Minibinder mutants against a Planctomycetia ferritin/DPS domain protein

The target was a ferritin/DPS domain-containing protein from Planctomycetia.

Target sequence: MNNTIDILNRILGIHNASLVAYIKYAEPWVAHGQEEAMALVKDAIEDQERSVKMLGERILDLGGIVQPGAFPLTFTSFHDVSLDYLLNLLLVTQQDDINVIQQCVDSLEADTRDRAIAEEILGNAQAHLETFQEIVAGEAADA

Starting binder sequence: SSLGPMTREQLEELREKAIAAIEGPDDDVESVEAVFDVLEAHADPAEAESFVSLARGLVRKRVRTLLKYVVKNVDFYFEFGVPND

In silico complex, binder last:
């Protein structure tokens, strides 16, 4: 059945293997005038690293082993691309990750510390998606 | 996970060889192969095979990025893994 440690590890693995996390190591080309947009992406990377740390610490407190997941081999095709290309890809991949994280949250027992942690992390991932959406919409709206 | 079977000593070896490959010149094939040897010998066999097979098809810049990710995951095991050694 649903083991709390297994569920928290799944959320951790999603974050650790996410496209957002990978961008830290494969930064895109940033056009003139996109410096603030890239700074917001970097803020999301840092927020996600804090979420991974929180999950790792909780897993250890529960007596578990942290399992960072599989290597994100599918992202190797996204080197040397524009920030615009990556942002549009992030709209899709972040939503897919959020959907799985939501399922993980739903699997945790209500009114527990572990569900509260997972709900906070889900909320952060949703806020990051909203940030990416606003950047993309802002670039399209020259009015 | 691919690194879960490895001992602390094996993870230290992996980390050092990965760093050497990251810092080495583009034509230093042997440093990259040394990383692959450690993964194939000690990591989860199926995941190691998938990683190595894909990485051999990549240009050195992309291999360096994957190896930085390997170092990140080793550091996760040092910080959050259960000590086995």
């Amino acid at each position: 059945m649903n083991n709390t440690i297994d569920i928290l590890n799944r959320i951790l693995g999603i974050h650790n293997a996410s496209l957002v996390a990978y961008i830290k190591y494969a930064e895109p080309w940033v056009a003139h005038g996109q410096e603030e947009a890239m700074a917001l992406v970097k803020d999301a990377i840092e927020d996600q690293e804090r979420s991974v740390k929180m999950l790792g610490e909780r897993i250890l407190d529960l007596g578990g082993i942290v399992q960072p997941g599989a290597f994100p081999l599918t992202f190797t095709s996204f080197h040397d691309v524009s920030l615009d290309y990556l942002l549009n890809l992030l709209l899709v991949t972040q939503q897919d990750d959020i959907n799985v994280i939501q399922q993980c949250v739903d699997s945790l027992e209500a009114d527990t510390r572990d569900r509260a942690i997972a709900e906070e992390i889900l909320g952060n991932a949703q806020a990051h998606l909203e940030t990416f959406q606003e950047i993309v919409a802002g670039e399209a709206a020259d009015a | 996970s691919s690194l879960g079977p490895m001992t602390r000593e094996q993870l230290e070896e992996l980390r050092e060889k990965a760093i050497a490959a990251i810092e080495g010149p583009d034509d230093d094939v042997e440093s990259v192969e040394a990383v692959f040897d450690v993964l194939e010998a000690h990591a989860d066999p199926a995941e190691a095979e998938s990683f190595v097979s894909l990485a051999r098809g990549l240009v050195r810049k992309r291999v360096r990025t994957l190896l930085k990710y390997v170092v990140k995951n080793v550091d996760f095991y040092f910080e959050f893994g259960v000590p086995n050694d």

All structures and binding outcomes described here were predicted from computed models of the complex rather than measured.

The first binder mutant, Val70Leu, altered a helix 4 residue that rested against the target's Phe71. Computed binding stayed about level, and the starting design remained the current lead. Leucine only grazed Phe71, so its extra carbon apparently added no useful packing.

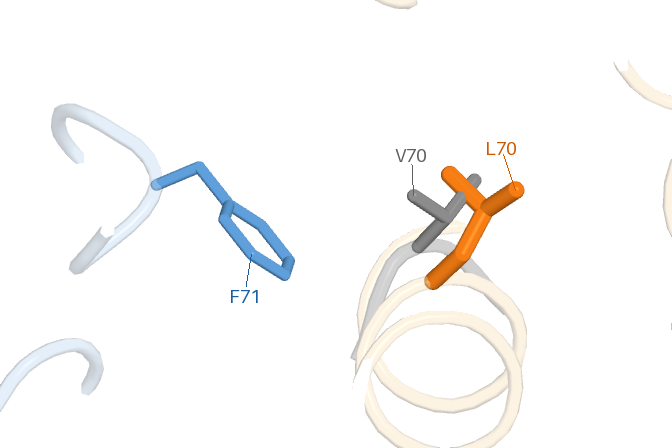
Val70Leu beside target Phe71, with the old side chain gray, the new one orange and target residues blue. Here and below, any dashes link polar atoms that lie close in one sampled model; the description keeps to bonds found in a majority of the models.

Tyr77Met replaced a helix 4 ring that lay against target Pro68. The mutation was predicted to be neutral and was not kept. Methionine still reached Pro68, suggesting that a flexible nonpolar chain could stand in for the ring, although binder Glu79 lost its salt bridge to target Lys53.

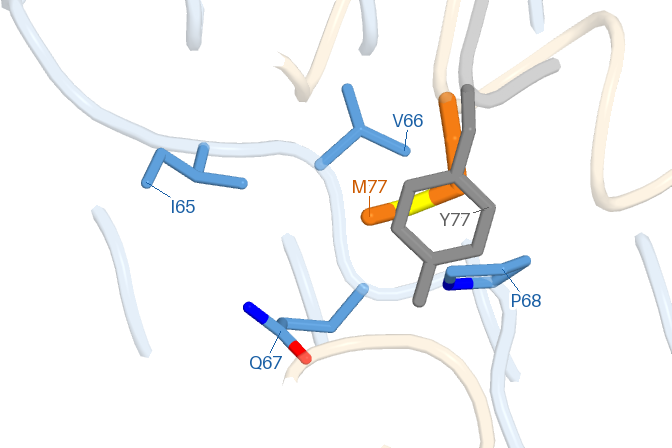
Tyr77Met with target residues Ile65 through Pro68.

In helix 3, Leu54Ile changed a side chain that touched target Leu73. The calculation had no real preference, and the lead stood. Isoleucine met the same residue, as might be expected of an isomer with similar size and hydrophobicity.

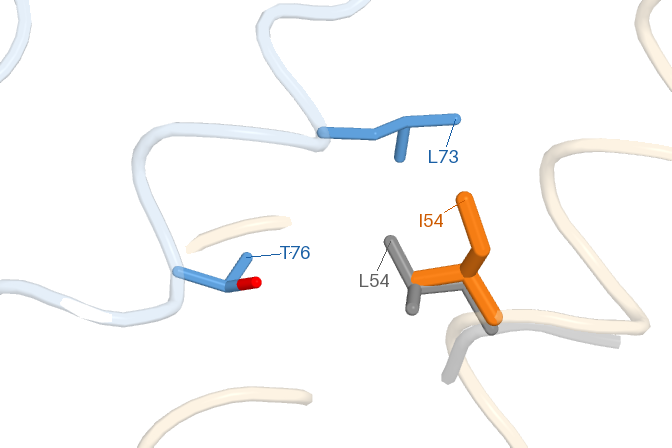
Leu54Ile near target Leu73 and Thr76.

Phe80Tyr added a hydroxyl to a helix 4 ring that contacted target Lys53, Gly56, Glu57, Leu60 and Val66. Computed binding hardly moved, so phenylalanine stayed. Tyrosine kept all these neighbors except Lys53, which also lost its salt bridge to binder Glu79. The remaining ring packing was probably sufficient.

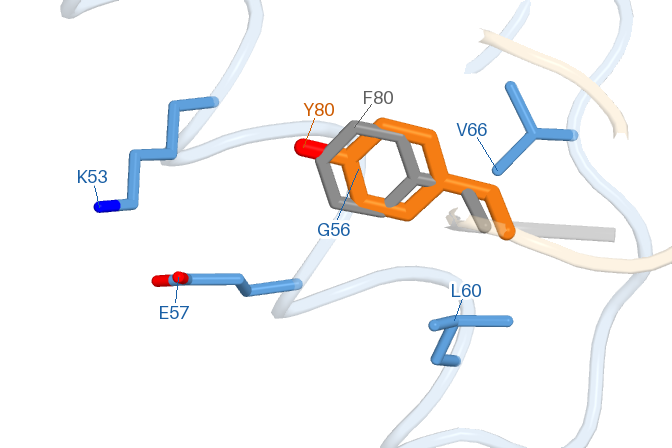
Phe80Tyr among target Lys53, Gly56, Glu57, Leu60 and Val66.

At the binder's N terminus, Ser1Thr replaced a loop residue that just brushed target Pro68 and Gly69. It was predicted to be neutral and was set aside. Threonine made fuller contact with Gly69, but a small contact at a presumably mobile chain end may have been worth little.

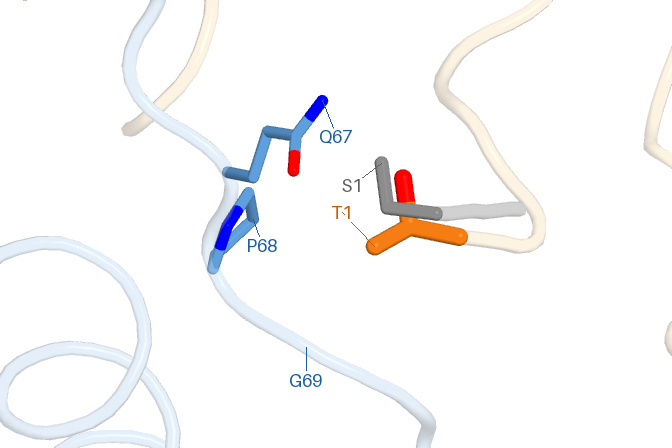
Ser1Thr alongside target Gln67, Pro68 and Gly69.

Tyr69Arg exchanged a helix 4 tyrosine that hydrogen-bonded to the backbone of target Asn16 and nestled against target Tyr25, Phe71 and Pro72. Computed binding went down sharply, and the mutant was dropped. The binder could not be placed reliably, leaving its new contacts unknown. A flexible, charged chain was probably a poor substitute for a ring in these aromatic surroundings.

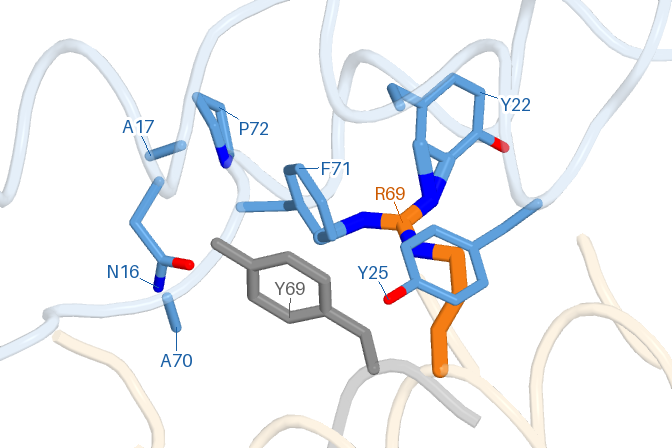
Tyr69Arg with target residues including Asn16, Tyr25, Phe71 and Pro72.

Phe51Leu removed a helix 3 ring that touched target Phe71 and Leu73. The calculation neither favored nor disfavored it, and the lead was unchanged. Leucine held on to Phe71 but not Leu73, while binder Phe80 lost contact with target Glu57. A smaller hydrophobic residue seemed adequate here.

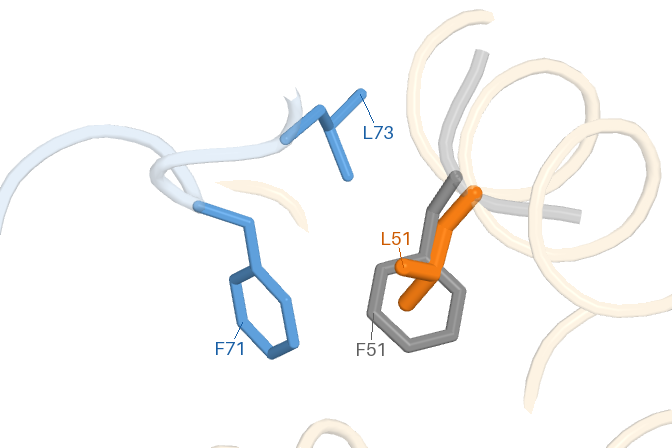
Phe51Leu beside target Phe71 and Leu73.

Phe51Gln replaced the same ring, next to target Phe71 and Leu73, with an amide. This mutant was strongly disfavored by the calculation and was discarded. No dependable model of the complex emerged. Since leucine had been tolerated, the likely problem was polarity against a nonpolar patch, more than loss of the ring.

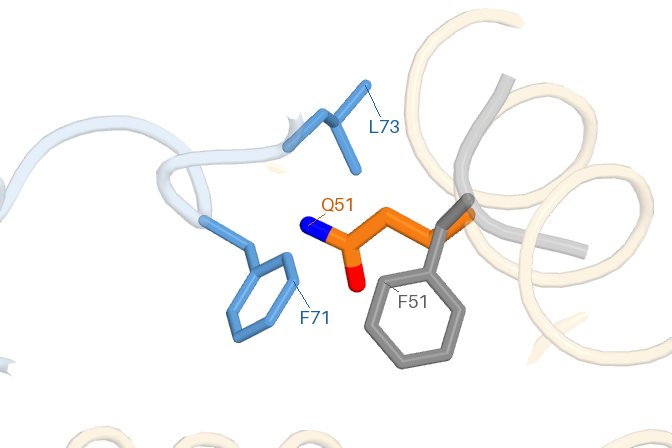
Phe51Gln beside target Phe71 and Leu73.

Lys72Asn shortened a helix 4 residue that hydrogen-bonded to target Asn16 and lay along target Tyr25. Predicted binding was essentially unchanged, and lysine was retained. Asparagine still touched Tyr25 and hydrogen-bonded to it instead of Asn16, so one polar interaction may have offset the other.

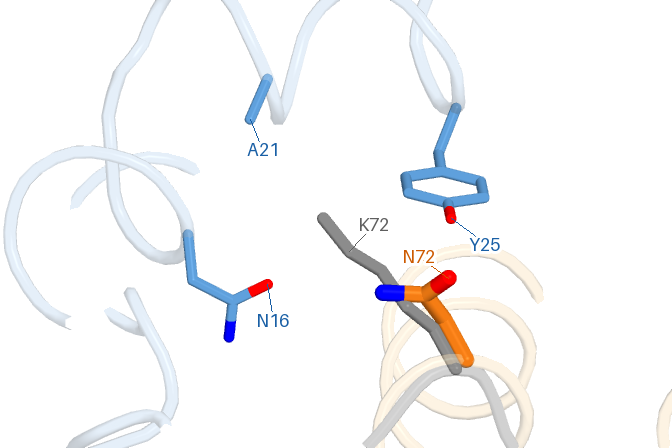
Lys72Asn with target Asn16, Ala21 and Tyr25.

Leu66Gln altered a helix 4 side chain that sat against target Leu73 and Thr76. It was predicted to be highly deleterious and went no further. The modeled arrangement was too uncertain to assign contacts. Burying an amide without hydrogen-bond partners is costly, which could account for the result.

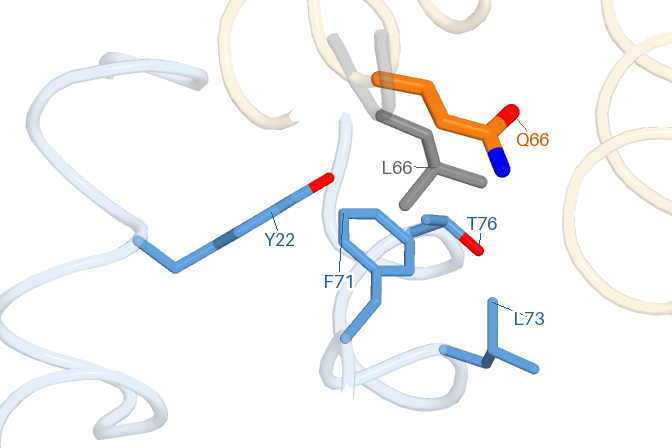
Leu66Gln among target Tyr22, Phe71, Leu73 and Thr76.

In the loop before helix 4, Leu58Ala trimmed a residue that touched target Thr76. Computed binding went up, and this mutant became the current lead. Alanine had no consistent contact with the target, and binder Phe80 lost touch with target Glu57. The contacts did not explain the gain, though a smaller residue may have let the loop settle more easily.

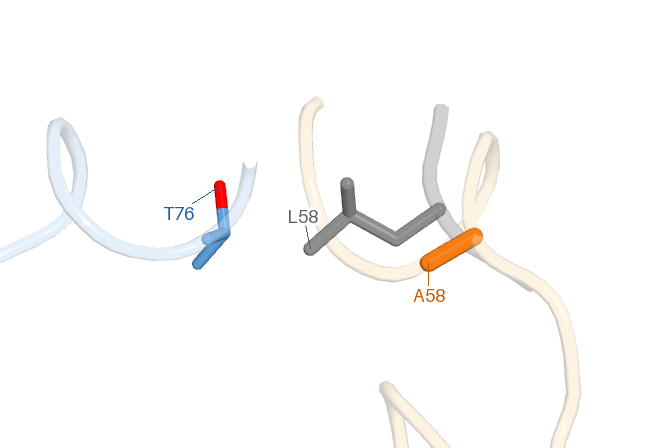
Leu58Ala near target Thr76.

Glu79Leu, made on that new lead, replaced the helix 4 glutamate that formed a salt bridge with target Lys53. The calculation disfavored it, so glutamate stayed. Leucine found no stable partner, and binder Val70 lost contact with target Phe71. Losing the charge pair may have contributed, but the bridge had vanished in earlier neutral mutants, so a hydrophobic residue in a polar spot may also have mattered.

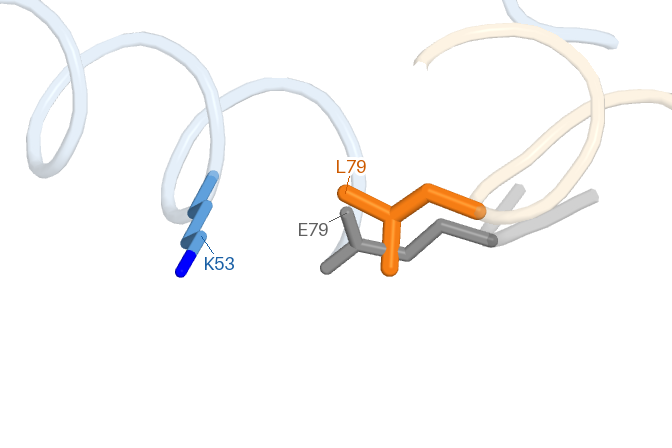
Glu79Leu near target Lys53.

Lys61Arg swapped basic residues at a helix 4 position that formed a salt bridge with target Asp80. The predicted effect was neutral, leaving the lead as it was. Arginine made the same bridge, suggesting that either positive group could serve.

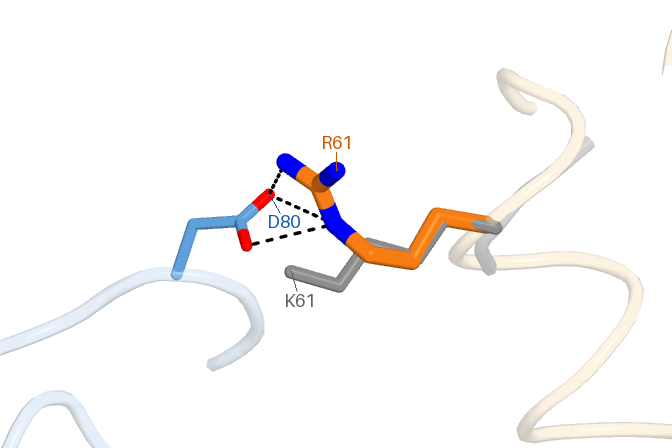
Lys61Arg beside target Asp80.

Arg62Thr changed the neighboring residue, which in the current lead leaned on target His79. The mutation was predicted to be beneficial and was carried forward with Leu58Ala. Threonine contacted target Thr76 instead. Its compact side chain may have fitted this surface better than a long, charged one, with less flexibility to lose on binding.

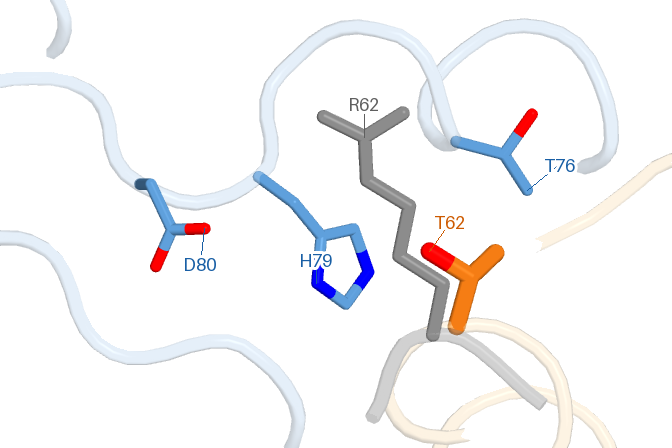
Arg62Thr with target Thr76, His79 and Asp80.

Tyr69Asn returned to the tyrosine that hydrogen-bonded to the target's Asn16 backbone and now touched target Tyr22, Tyr25, Phe71 and Pro72. Computed binding fell steeply, and tyrosine was kept. Asparagine reached only Pro72. Binder Lys72 gained a hydrogen bond to target Asn16, but binder Asn73 and Phe80 parted from target Pro68 and Lys53, respectively. Together with the arginine result, this suggested that the site depended on a large ring spanning the target's aromatic residues.

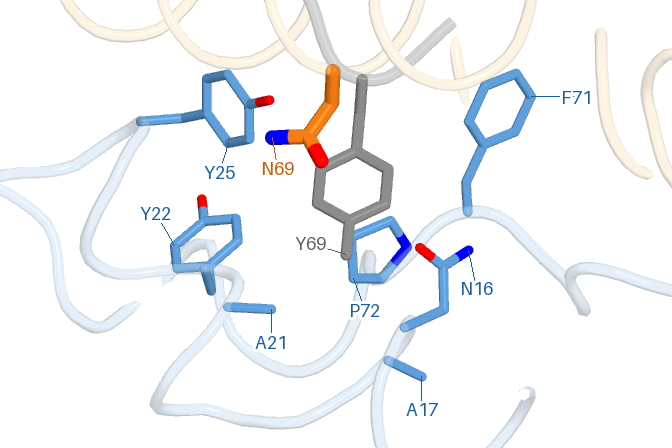
Tyr69Asn with target residues including Asn16, Tyr22, Tyr25, Phe71 and Pro72.

Leu66Thr replaced a leucine whose target contact in the current lead was Thr76. It was disfavored by the calculation and was not adopted. Threonine touched target Phe71 instead. Elsewhere, binder Phe51 gained contact with target Leu73 and binder Lys72 hydrogen-bonded to target Asn16, while binder Phe80 lost target Lys53. As with glutamine, a more polar residue apparently could not replace leucine's hydrophobic packing.

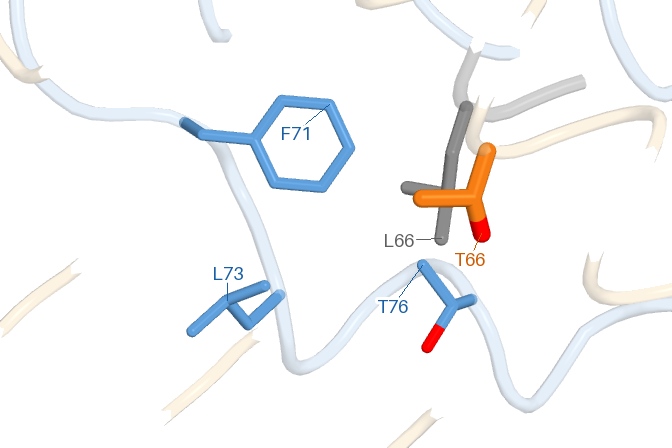
Leu66Thr near target Phe71, Leu73 and Thr76.

Leu54Val shortened the helix 3 leucine, which by now met target Leu73 and Thr76. The calculation favored this mutation, and it joined Leu58Ala and Arg62Thr in the current lead. Valine kept the same neighbors, binder Lys72 and Asn73 gained hydrogen bonds to target Asn16, and binder Thr65 lost contact with target His79. Isoleucine had been neutral, albeit on an earlier lead, so reduced bulk rather than branching may have let the binder seat better.

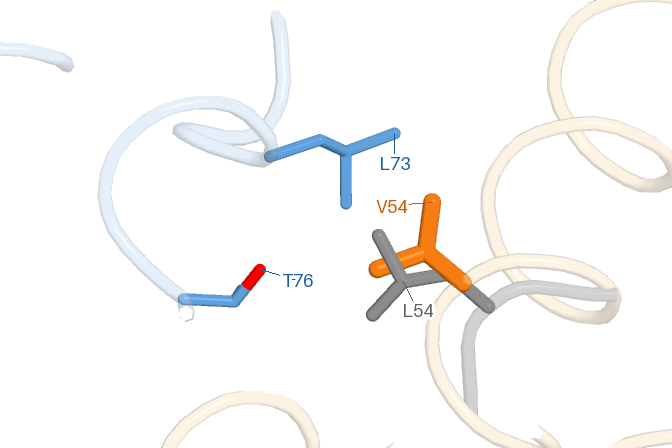
Leu54Val near target Leu73 and Thr76.

Ser2Met lengthened an N-terminal loop residue that touched target Phe71. Computed binding showed little change, and serine remained. Methionine also met Phe71, which gained contact with binder Asn73 but lost binder Leu3. Asn73 also gave up its hydrogen bond to target Asn16, so the gains and losses may have canceled.

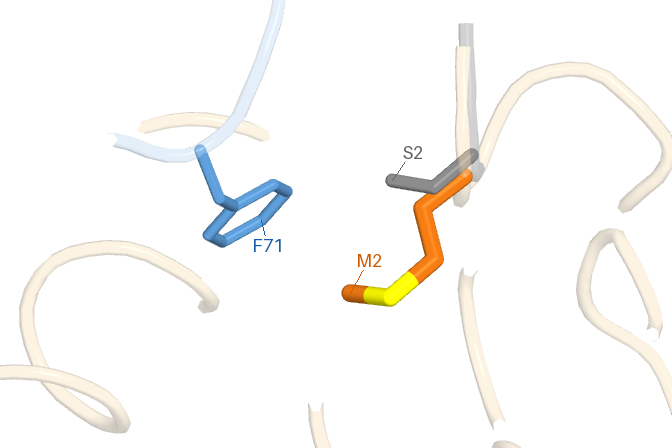
Ser2Met beside target Phe71.

The best design overall was Leu54Val/Leu58Ala/Arg62Thr. Its computed binding was far better than that of the starting design, and its interface was modeled with confidence.

Final binder sequence: SSLGPMTREQLEELREKAIAAIEGPDDDVESVEAVFDVLEAHADPAEAESFVSVARGAVRKTVRTLLKYVVKNVDFYFEFGVPND

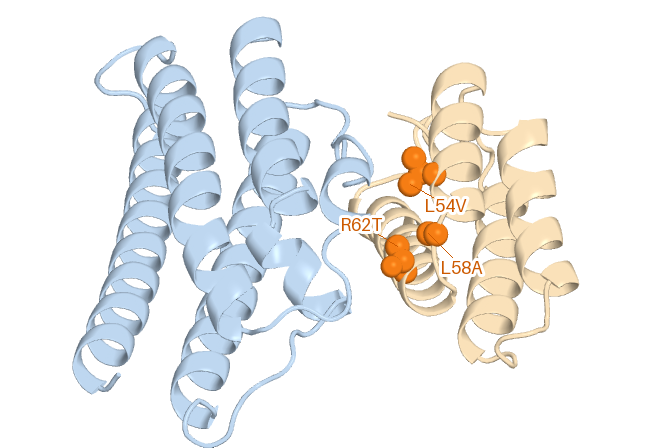
The whole final complex, with the target pale blue, the binder pale orange and the side chains changed by Leu54Val/Leu58Ala/Arg62Thr as orange spheres.

The predictions favored a binder that laid helix 4 along the target and, with help from helix 3, covered the patch around target Tyr22, Tyr25, Phe71 and Leu73. Binder positions 69, 66 and 51 appeared to carry this interface. The calculation preferred tyrosine at 69, where it combined ring packing with a hydrogen bond to the target backbone, along with leucine at 66 and either phenylalanine or leucine at 51. Near target Thr76 it favored smaller binder side chains: valine at 54, alanine at 58 and threonine at 62.

The favored design also matched the target's charges, with binder Glu79 facing target Lys53 and binder Lys61, for which arginine served about as well, facing target Asp80. Binder positions 1, 2, 70, 72, 77 and 80 each tolerated the one substitution tried, without predicted gain. The predictions argued against restoring the larger residues at binder positions 54, 58 and 62, against leucine at 79, and above all against the polar or charged replacements tried at 51, 66 and 69.